The target was the molybdopterin synthase sulfur carrier subunit from Archaea.

Target sequence: MNSLQRNCVDKLPLQSIIMAEQDNSITVSVVAFGPLSEEIQRKQEIQLANPSTIKDLIDSMNLQKWLENGLTVAINGDRCDIEKVLSNNDEIALLPPVSGG

Starting minibinder sequence: PSLQEALEELFSKVVFGPDPLSDEAEDAFDNIMENYTFSEDEANFLIDLLLLFYKIKRGSKKAVREAKKLIKKSKSPDMKNAAKNVVDRYLASQ

Predicted complex (target, then binder):
Amino acid sequence: MNSLQRNCVDKLPLQSIIMAEQDNSITVSVVAFGPLSEEIQRKQEIQLANPSTIKDLIDSMNLQKWLENGLTVAINGDRCDIEKVLSNNDEIALLPPVSGG
Amino acid sequence: PSLQEALEELFSKVVFGPDPLSDEAEDAFDNIMENYTFSEDEANFLIDLLLLFYKIKRGSKKAVREAKKLIKKSKSPDMKNAAKNVVDRYLASQ
Repeated sequence: MNSLQRNCVDKLPLQSIIMAEQDNSITVSVVAFGPLSEEIQRKQEIQLANPSTIKDLIDSMNLQKWLENGLTVAINGDRCDIEKVLSNNDEIALLPPVSGG
Repeated sequence: PSLQEALEELFSKVVFGPDPLSDEAEDAFDNIMENYTFSEDEANFLIDLLLLFYKIKRGSKKAVREAKKLIKKSKSPDMKNAAKNVVDRYLASQ
């Protein structure tokens, strides 16, 4: 019951530093709304090089035409332009143009 | 359903569902896109509200304040009423 005092944290400081320096990829979650979900999965995780931008994500998913047609990209609920740099574990919403007709 | 009912369903699924980006929320969004049209200003307003409700579900108190402000600016009674009803229900549940 009282083995919780044993802690390997002191033996891991260098490993924690090394792991942070070796973090050369990021993973983001992507959610696609509307007709986008006919071309890509509604929800998926995408692994990208660190660093990557929204443009890099769009290119990796072959969604450049949607971007030209008014796709809205939001990171954690904030609208972003294509130059925004992604962080690990960002939640990306892809929202197609709503106006129709 | 009326536009107000469809919008309220969407916003409710985002805020009160298990996941703001659930299949039910996406189905509600698809229904709106398939059955209603919006001016550019209305479409931007809808997306802004949707993203605010996403942030409200994720726990942002700032997003609640911003949603109230955006609702007051709306010129669409359907959108204003739908969003107000969901904000009021959210606040009552806290």

All structures and changes in binding described here were predicted by computation, and none was measured.

## Candidate 1: L50V

When L50V was introduced into the starting design, the first parent, predicted binding declined sharply. L50, in binder helix 3, had only grazed target L95, yet with valine the binder could not be placed reliably on the target. The shorter, beta-branched side chain may have supported the helix less well. Leucine stayed.

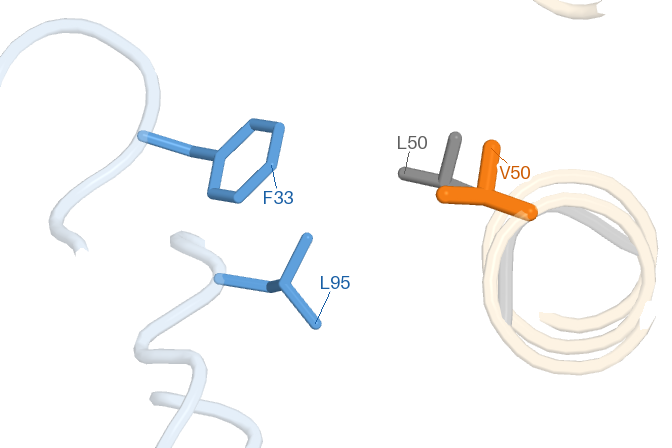
L50V overlaid on the parent's pose, with the old side chain gray, the new one orange, and target F33 and L95 blue. Dashes in these pictures mark polar contacts in a single prediction; the discussion ignores those that don't recur across predictions.

## Candidate 2: V64I

The binder bearing V64I was predicted to stick to the target better than the parent. Neither side chain at this helix 4 position made a lasting target contact, so any benefit was presumably indirect, perhaps from fuller packing within the binder. This candidate became the parent.

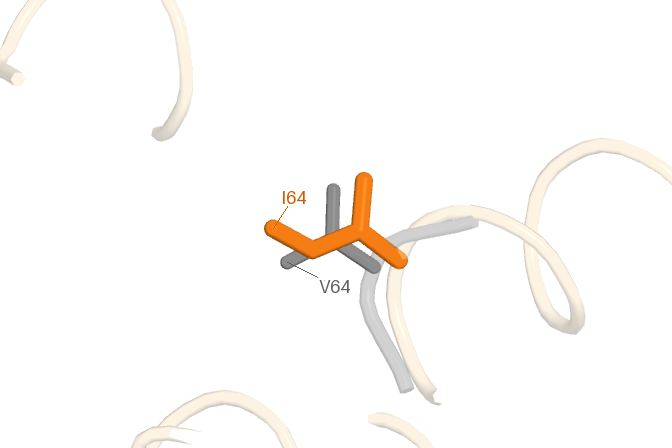
V64I, with no target residue near enough to draw.

## Candidate 3: V87L

Taken on its own, V87L appeared to favor binding in the prediction. This helix 5 position also had no consistent contact with the target before or after. Leucine suits helices better than valine and may have steadied the fold, though the contacts offered no explanation. The swap was carried forward with V64I.

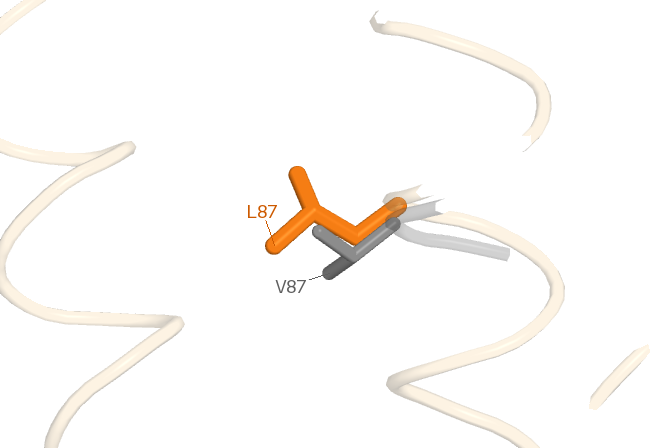
V87L, with no target residue within drawing range.

## Candidate 4: D19E

With D19E in the parent, modelled binding improved greatly. The binder's loop residue D19 had paired with target K43 in the starting design, but in the parent it lay near the like-charged target E91. E19 avoided that encounter and lightly touched K43, while binder L21 lost its packing against E91. The longer side chain plausibly relieved repulsion without giving up the charge. The swap was kept.

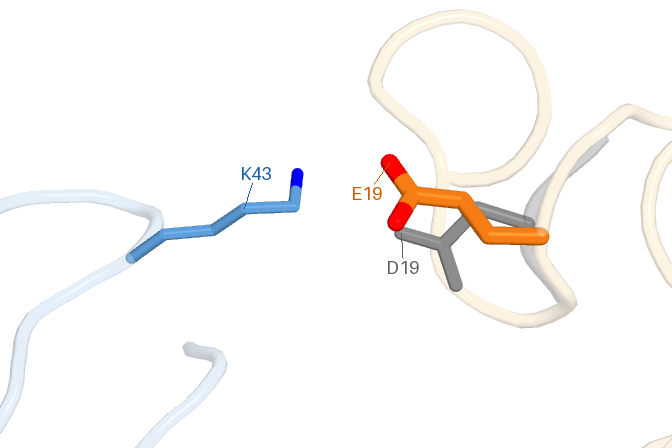
D19E beside target K43.

## Candidate 5: E26D

The candidate carrying E26D was expected to bind about as well as the parent. In helix 2, E26 had rested against target F33 and R42 and formed salt bridges with R42 and K43. D26 kept the packing but traded the bridges for a hydrogen bond to the backbone of target G34. Other contacts shifted too, including the loss of binder D27's bridge to R42, and gains and losses seemed to cancel. The parent was retained.

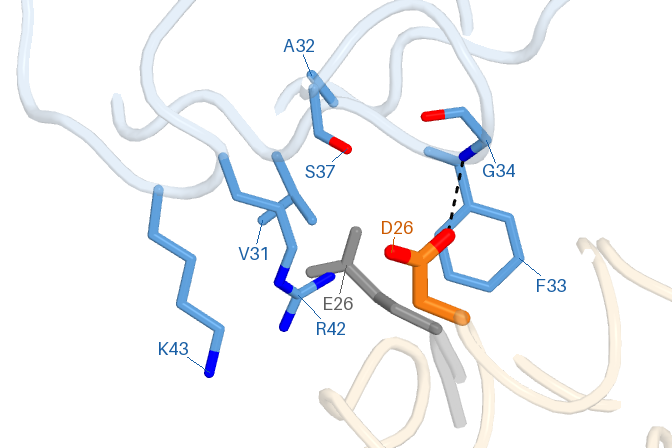
E26D among target residues including F33, G34, R42 and K43.

## Candidate 6: F29T

By itself, F29T appeared to disfavor predicted binding. From helix 2, the F29 ring had spread across target F33, G34, L95 and P96, whereas threonine reached only F33. Binder I47 also lost touch with L95, and binder D23 lost its salt bridge to target R42. A small polar side chain probably covered too little of this hydrophobic patch, and the swap was dropped.

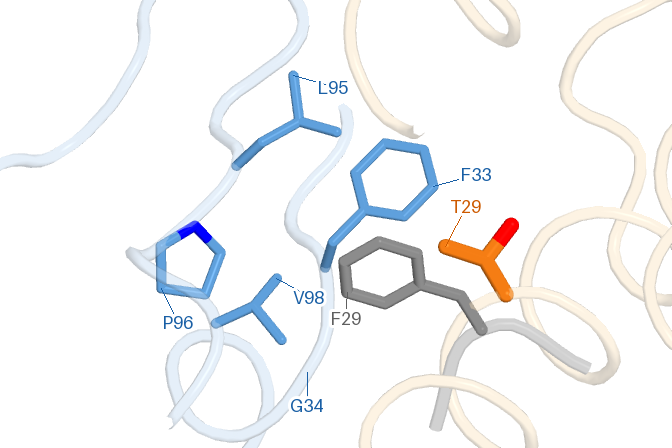
F29T with target F33, G34, L95, P96 and V98.

## Candidate 7: D27S

When D27S was placed in the parent, computed binding fell steeply. D27, in helix 2, had formed a salt bridge with target R42, and the neutral serine found no steady partner. This suggested that negative charge mattered here, although candidate 5 had lost the same bridge at no net cost while keeping the aspartate. D27 remained.

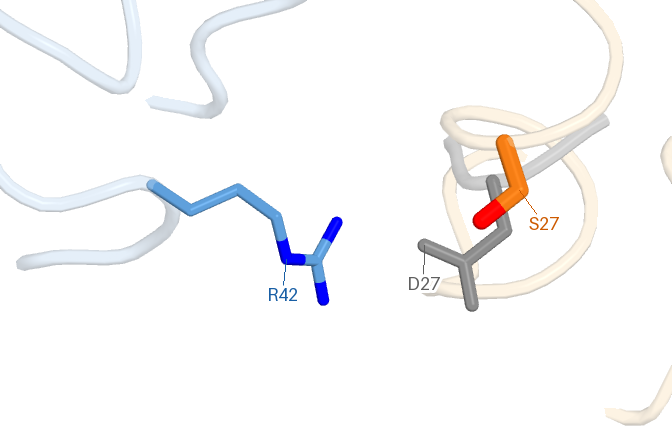
D27S beside target R42.

## Candidate 8: E19L

The binder bearing E19L was predicted to hold the target far less well than the parent. The loop glutamate's light contact with target K43 gave way to a glancing one between leucine and target E91. Binder L21 also came away from target V31, and binder M33 from target P35 and P96. Together with D19E, this implied that both charge and reach counted here. Glutamate stayed.

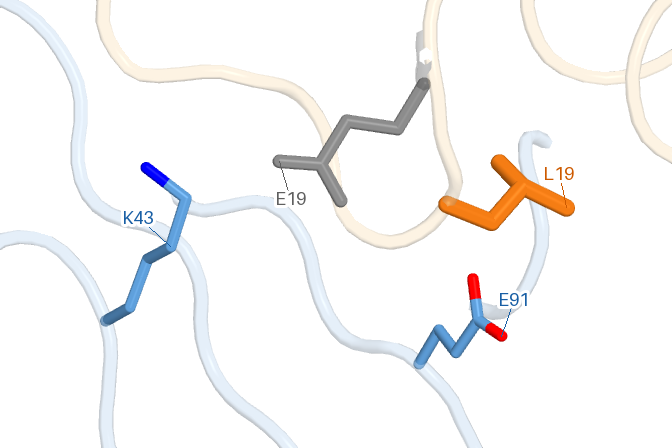
E19L with target K43 and E91.

## Candidate 9: E26V

Considered alone, E26V appeared to favor binding in the model. Valine gave up the salt bridges to target R42 and K43 but still nestled against F33 and R42. Binder D23 and N44 gained hydrogen bonds to target R42 and R79 respectively, and binder L50 reached F33, although packing on target P35 and P96 was lost. As with E26D, the bridges seemed dispensable, and a compact nonpolar group may have suited the neighboring ring better. This candidate became the parent.

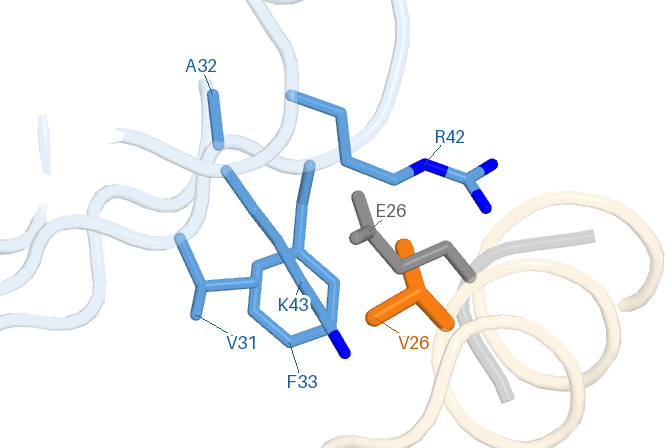
E26V with target V31, A32, F33, R42 and K43.

## Candidate 10: V26W

Once V26W was introduced, predicted binding dropped sharply. Valine had fitted against target F33 and R42, but tryptophan yielded no trustworthy bound arrangement. Since glutamate, aspartate and valine had all been accommodated, the bulky indole probably exceeded the room between helix 2 and the target. Valine was retained.

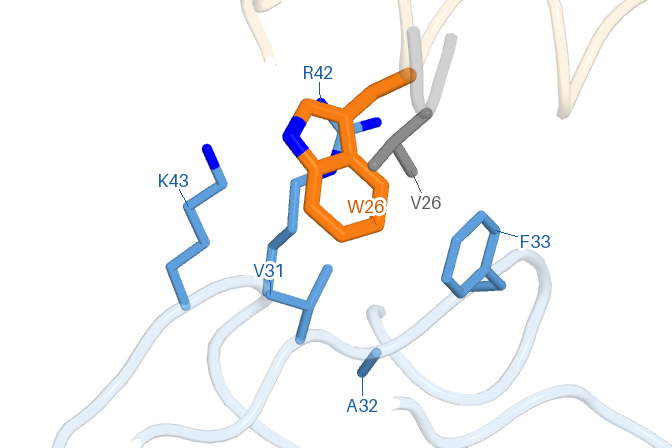
V26W overlaid on the parent's pose, with target V31, A32, F33, R42 and K43.

## Candidate 11: K55Y

The candidate with K55Y was expected to stick much more weakly than the parent. K55, in helix 3, had lain against target G77 and formed a salt bridge with target D78. With tyrosine, the modelled complex was too uncertain for contacts to be read, so lost charge and added bulk were both possible causes. The swap was discarded.

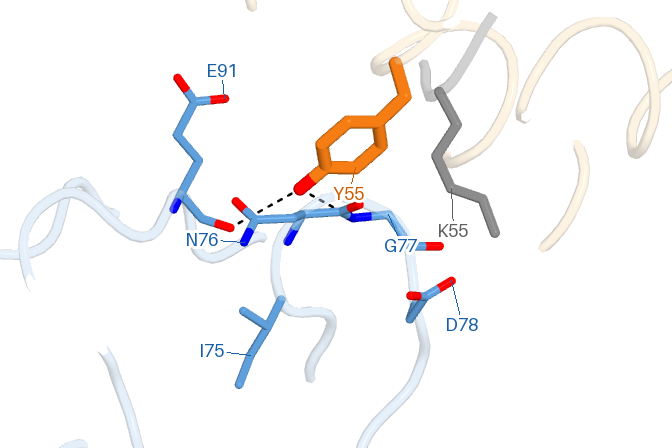
K55Y with target I75, N76, G77, D78 and E91.

## Candidate 12: K55S

On its own, K55S appeared to disfavor predicted binding strongly. Serine hydrogen-bonded to the backbone of target N76 and G77 but made no bridge to D78. Other losses included the salt bridge that binder E19 made with target K43 in this parent. Large and small neutral replacements had now both fared badly, which pointed to lysine's charge and reach as the useful features. K55 stayed.

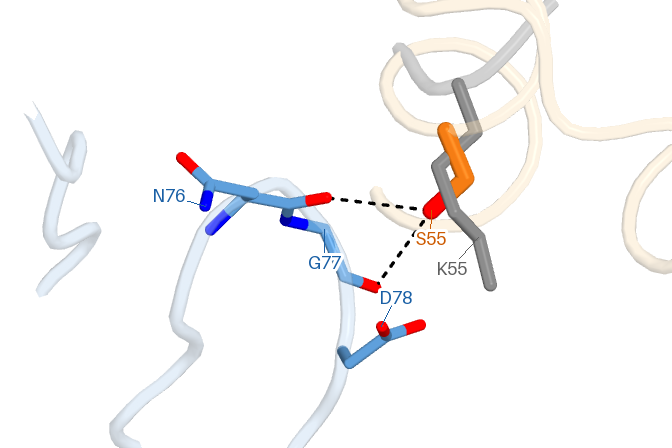
K55S with target N76, G77 and D78.

## Candidate 13: R58Q

When R58Q was introduced into the parent, computed binding held steady. The helix 3 arginine had formed a salt bridge with target E91, which glutamine merely brushed. This pair apparently added little, as can happen when the cost of shedding water offsets the attraction between charges. The swap was not carried forward.

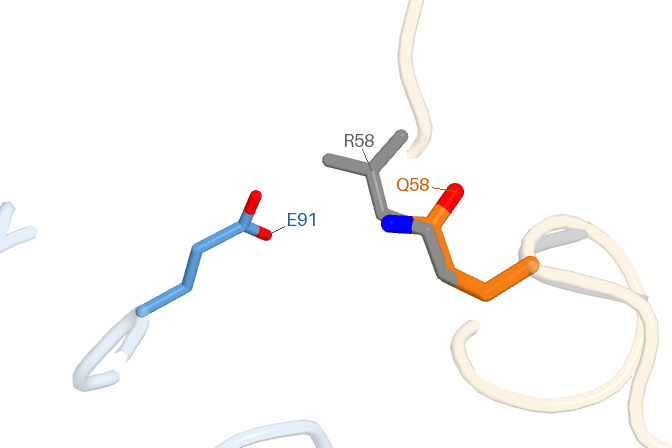
R58Q beside target E91.

## Candidate 14: D48W

The binder bearing D48W was predicted to stick less well than the parent. In helix 3, a salt bridge to target R79 was replaced by tryptophan packing on that arginine. Binder E19 and D23 also lost their bridges to target K43, and E19 came near the like-charged target E91. The new packing seemingly could not repay these electrostatic costs, and aspartate remained.

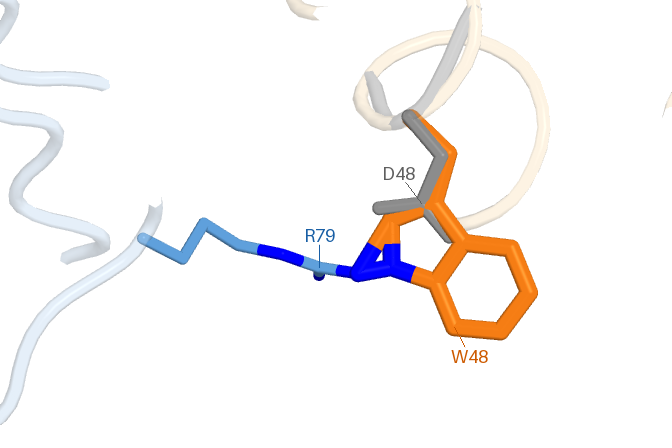
D48W beside target R79.

## Candidate 15: F11M

Taken alone, F11M appeared binding-neutral in the prediction. Neither residue at this helix 1 position engaged the target consistently, and methionine presumably served as an adequate hydrophobic substitute within the binder. The parent was unchanged.

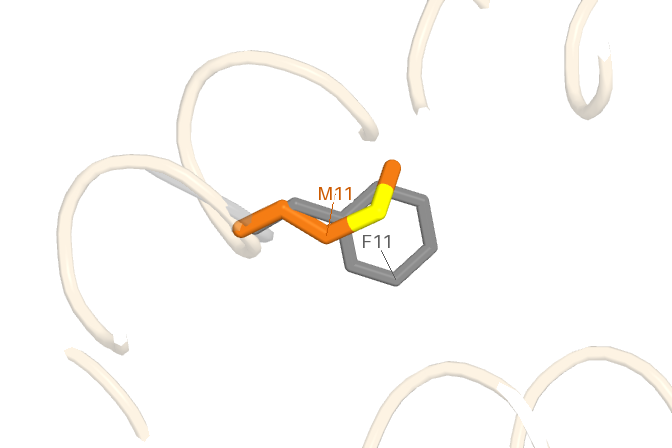
F11M, with no target residue close enough to show.

## Candidate 16: L21Y

With L21Y added to the parent, modelled binding stayed about level. Tyrosine preserved this loop position's packing on target V31 and F33 and its backbone hydrogen bond to target K43, and it also reached target E91 and A93. Binder M33 and F38 gained packing, while binder N44 lost a hydrogen bond to target R79. The site evidently had room for a ring, but broader contact brought no clear advantage. Leucine was kept.

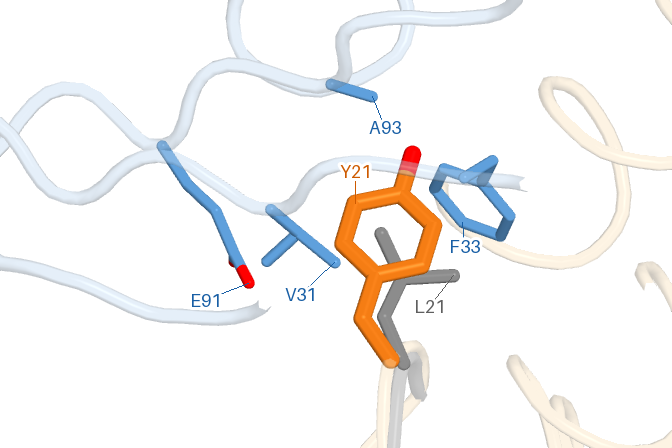
L21Y with target V31, F33, E91 and A93.

## Candidate 17: L70K

The candidate carrying L70K was expected to bind about as well as the parent. Neither leucine nor lysine at this helix 4 position had a stable target contact, which probably explained why the added charge mattered little. The swap was not adopted.

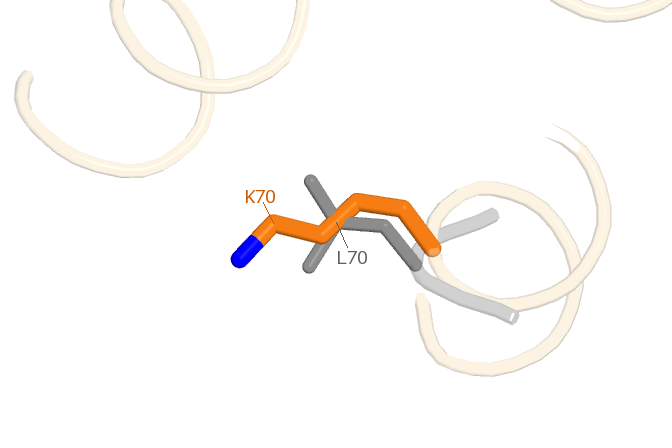
L70K, with no target residue near enough to appear.

## The resulting design

The best design overall was candidate 9, which carried D19E+E26V+V64I+V87L. It was predicted to bind far better than the starting design, and its interface was modelled with confidence.

Final sequence: PSLQEALEELFSKVVFGPEPLSDEAVDAFDNIMENYTFSEDEANFLIDLLLLFYKIKRGSKKAIREAKKLIKKSKSPDMKNAAKNVLDRYLASQ

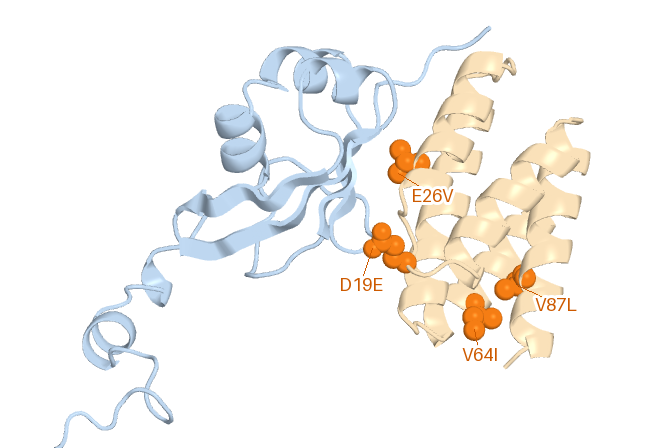
The whole final complex, with the target pale blue, the binder pale orange and the side chains that differ from the start as orange spheres.

The predictions favored a binder that covered the target's hydrophobic surface around V31, F33 and L95. Binder L21, V26, F29, I47 and L50 did this in the final model. Position 29 did better with an aromatic ring than with threonine, position 26 did best with compact valine, and position 21 accepted leucine or tyrosine. Nearby, binder L51 and Y54 lay against the target's G77 region, though neither was varied.

Around that patch, the predictions favored complementary charges: binder E19 toward target K43, binder D27 toward target R42, binder D48 toward target R79, and binder K55 toward target D78. Salt bridges were unequal in value, since those from binder positions 26 and 58 could be removed without a predicted penalty. Away from the interface, isoleucine at 64 and leucine at 87 were preferred to valine, possibly because they supported the fold.

The choices to avoid in the binder, according to the predictions, were tryptophan at 26, threonine at 29, valine at 50, a short acid at 19 close to target E91, and neutral replacements for the charges at 19, 27, 48 and 55.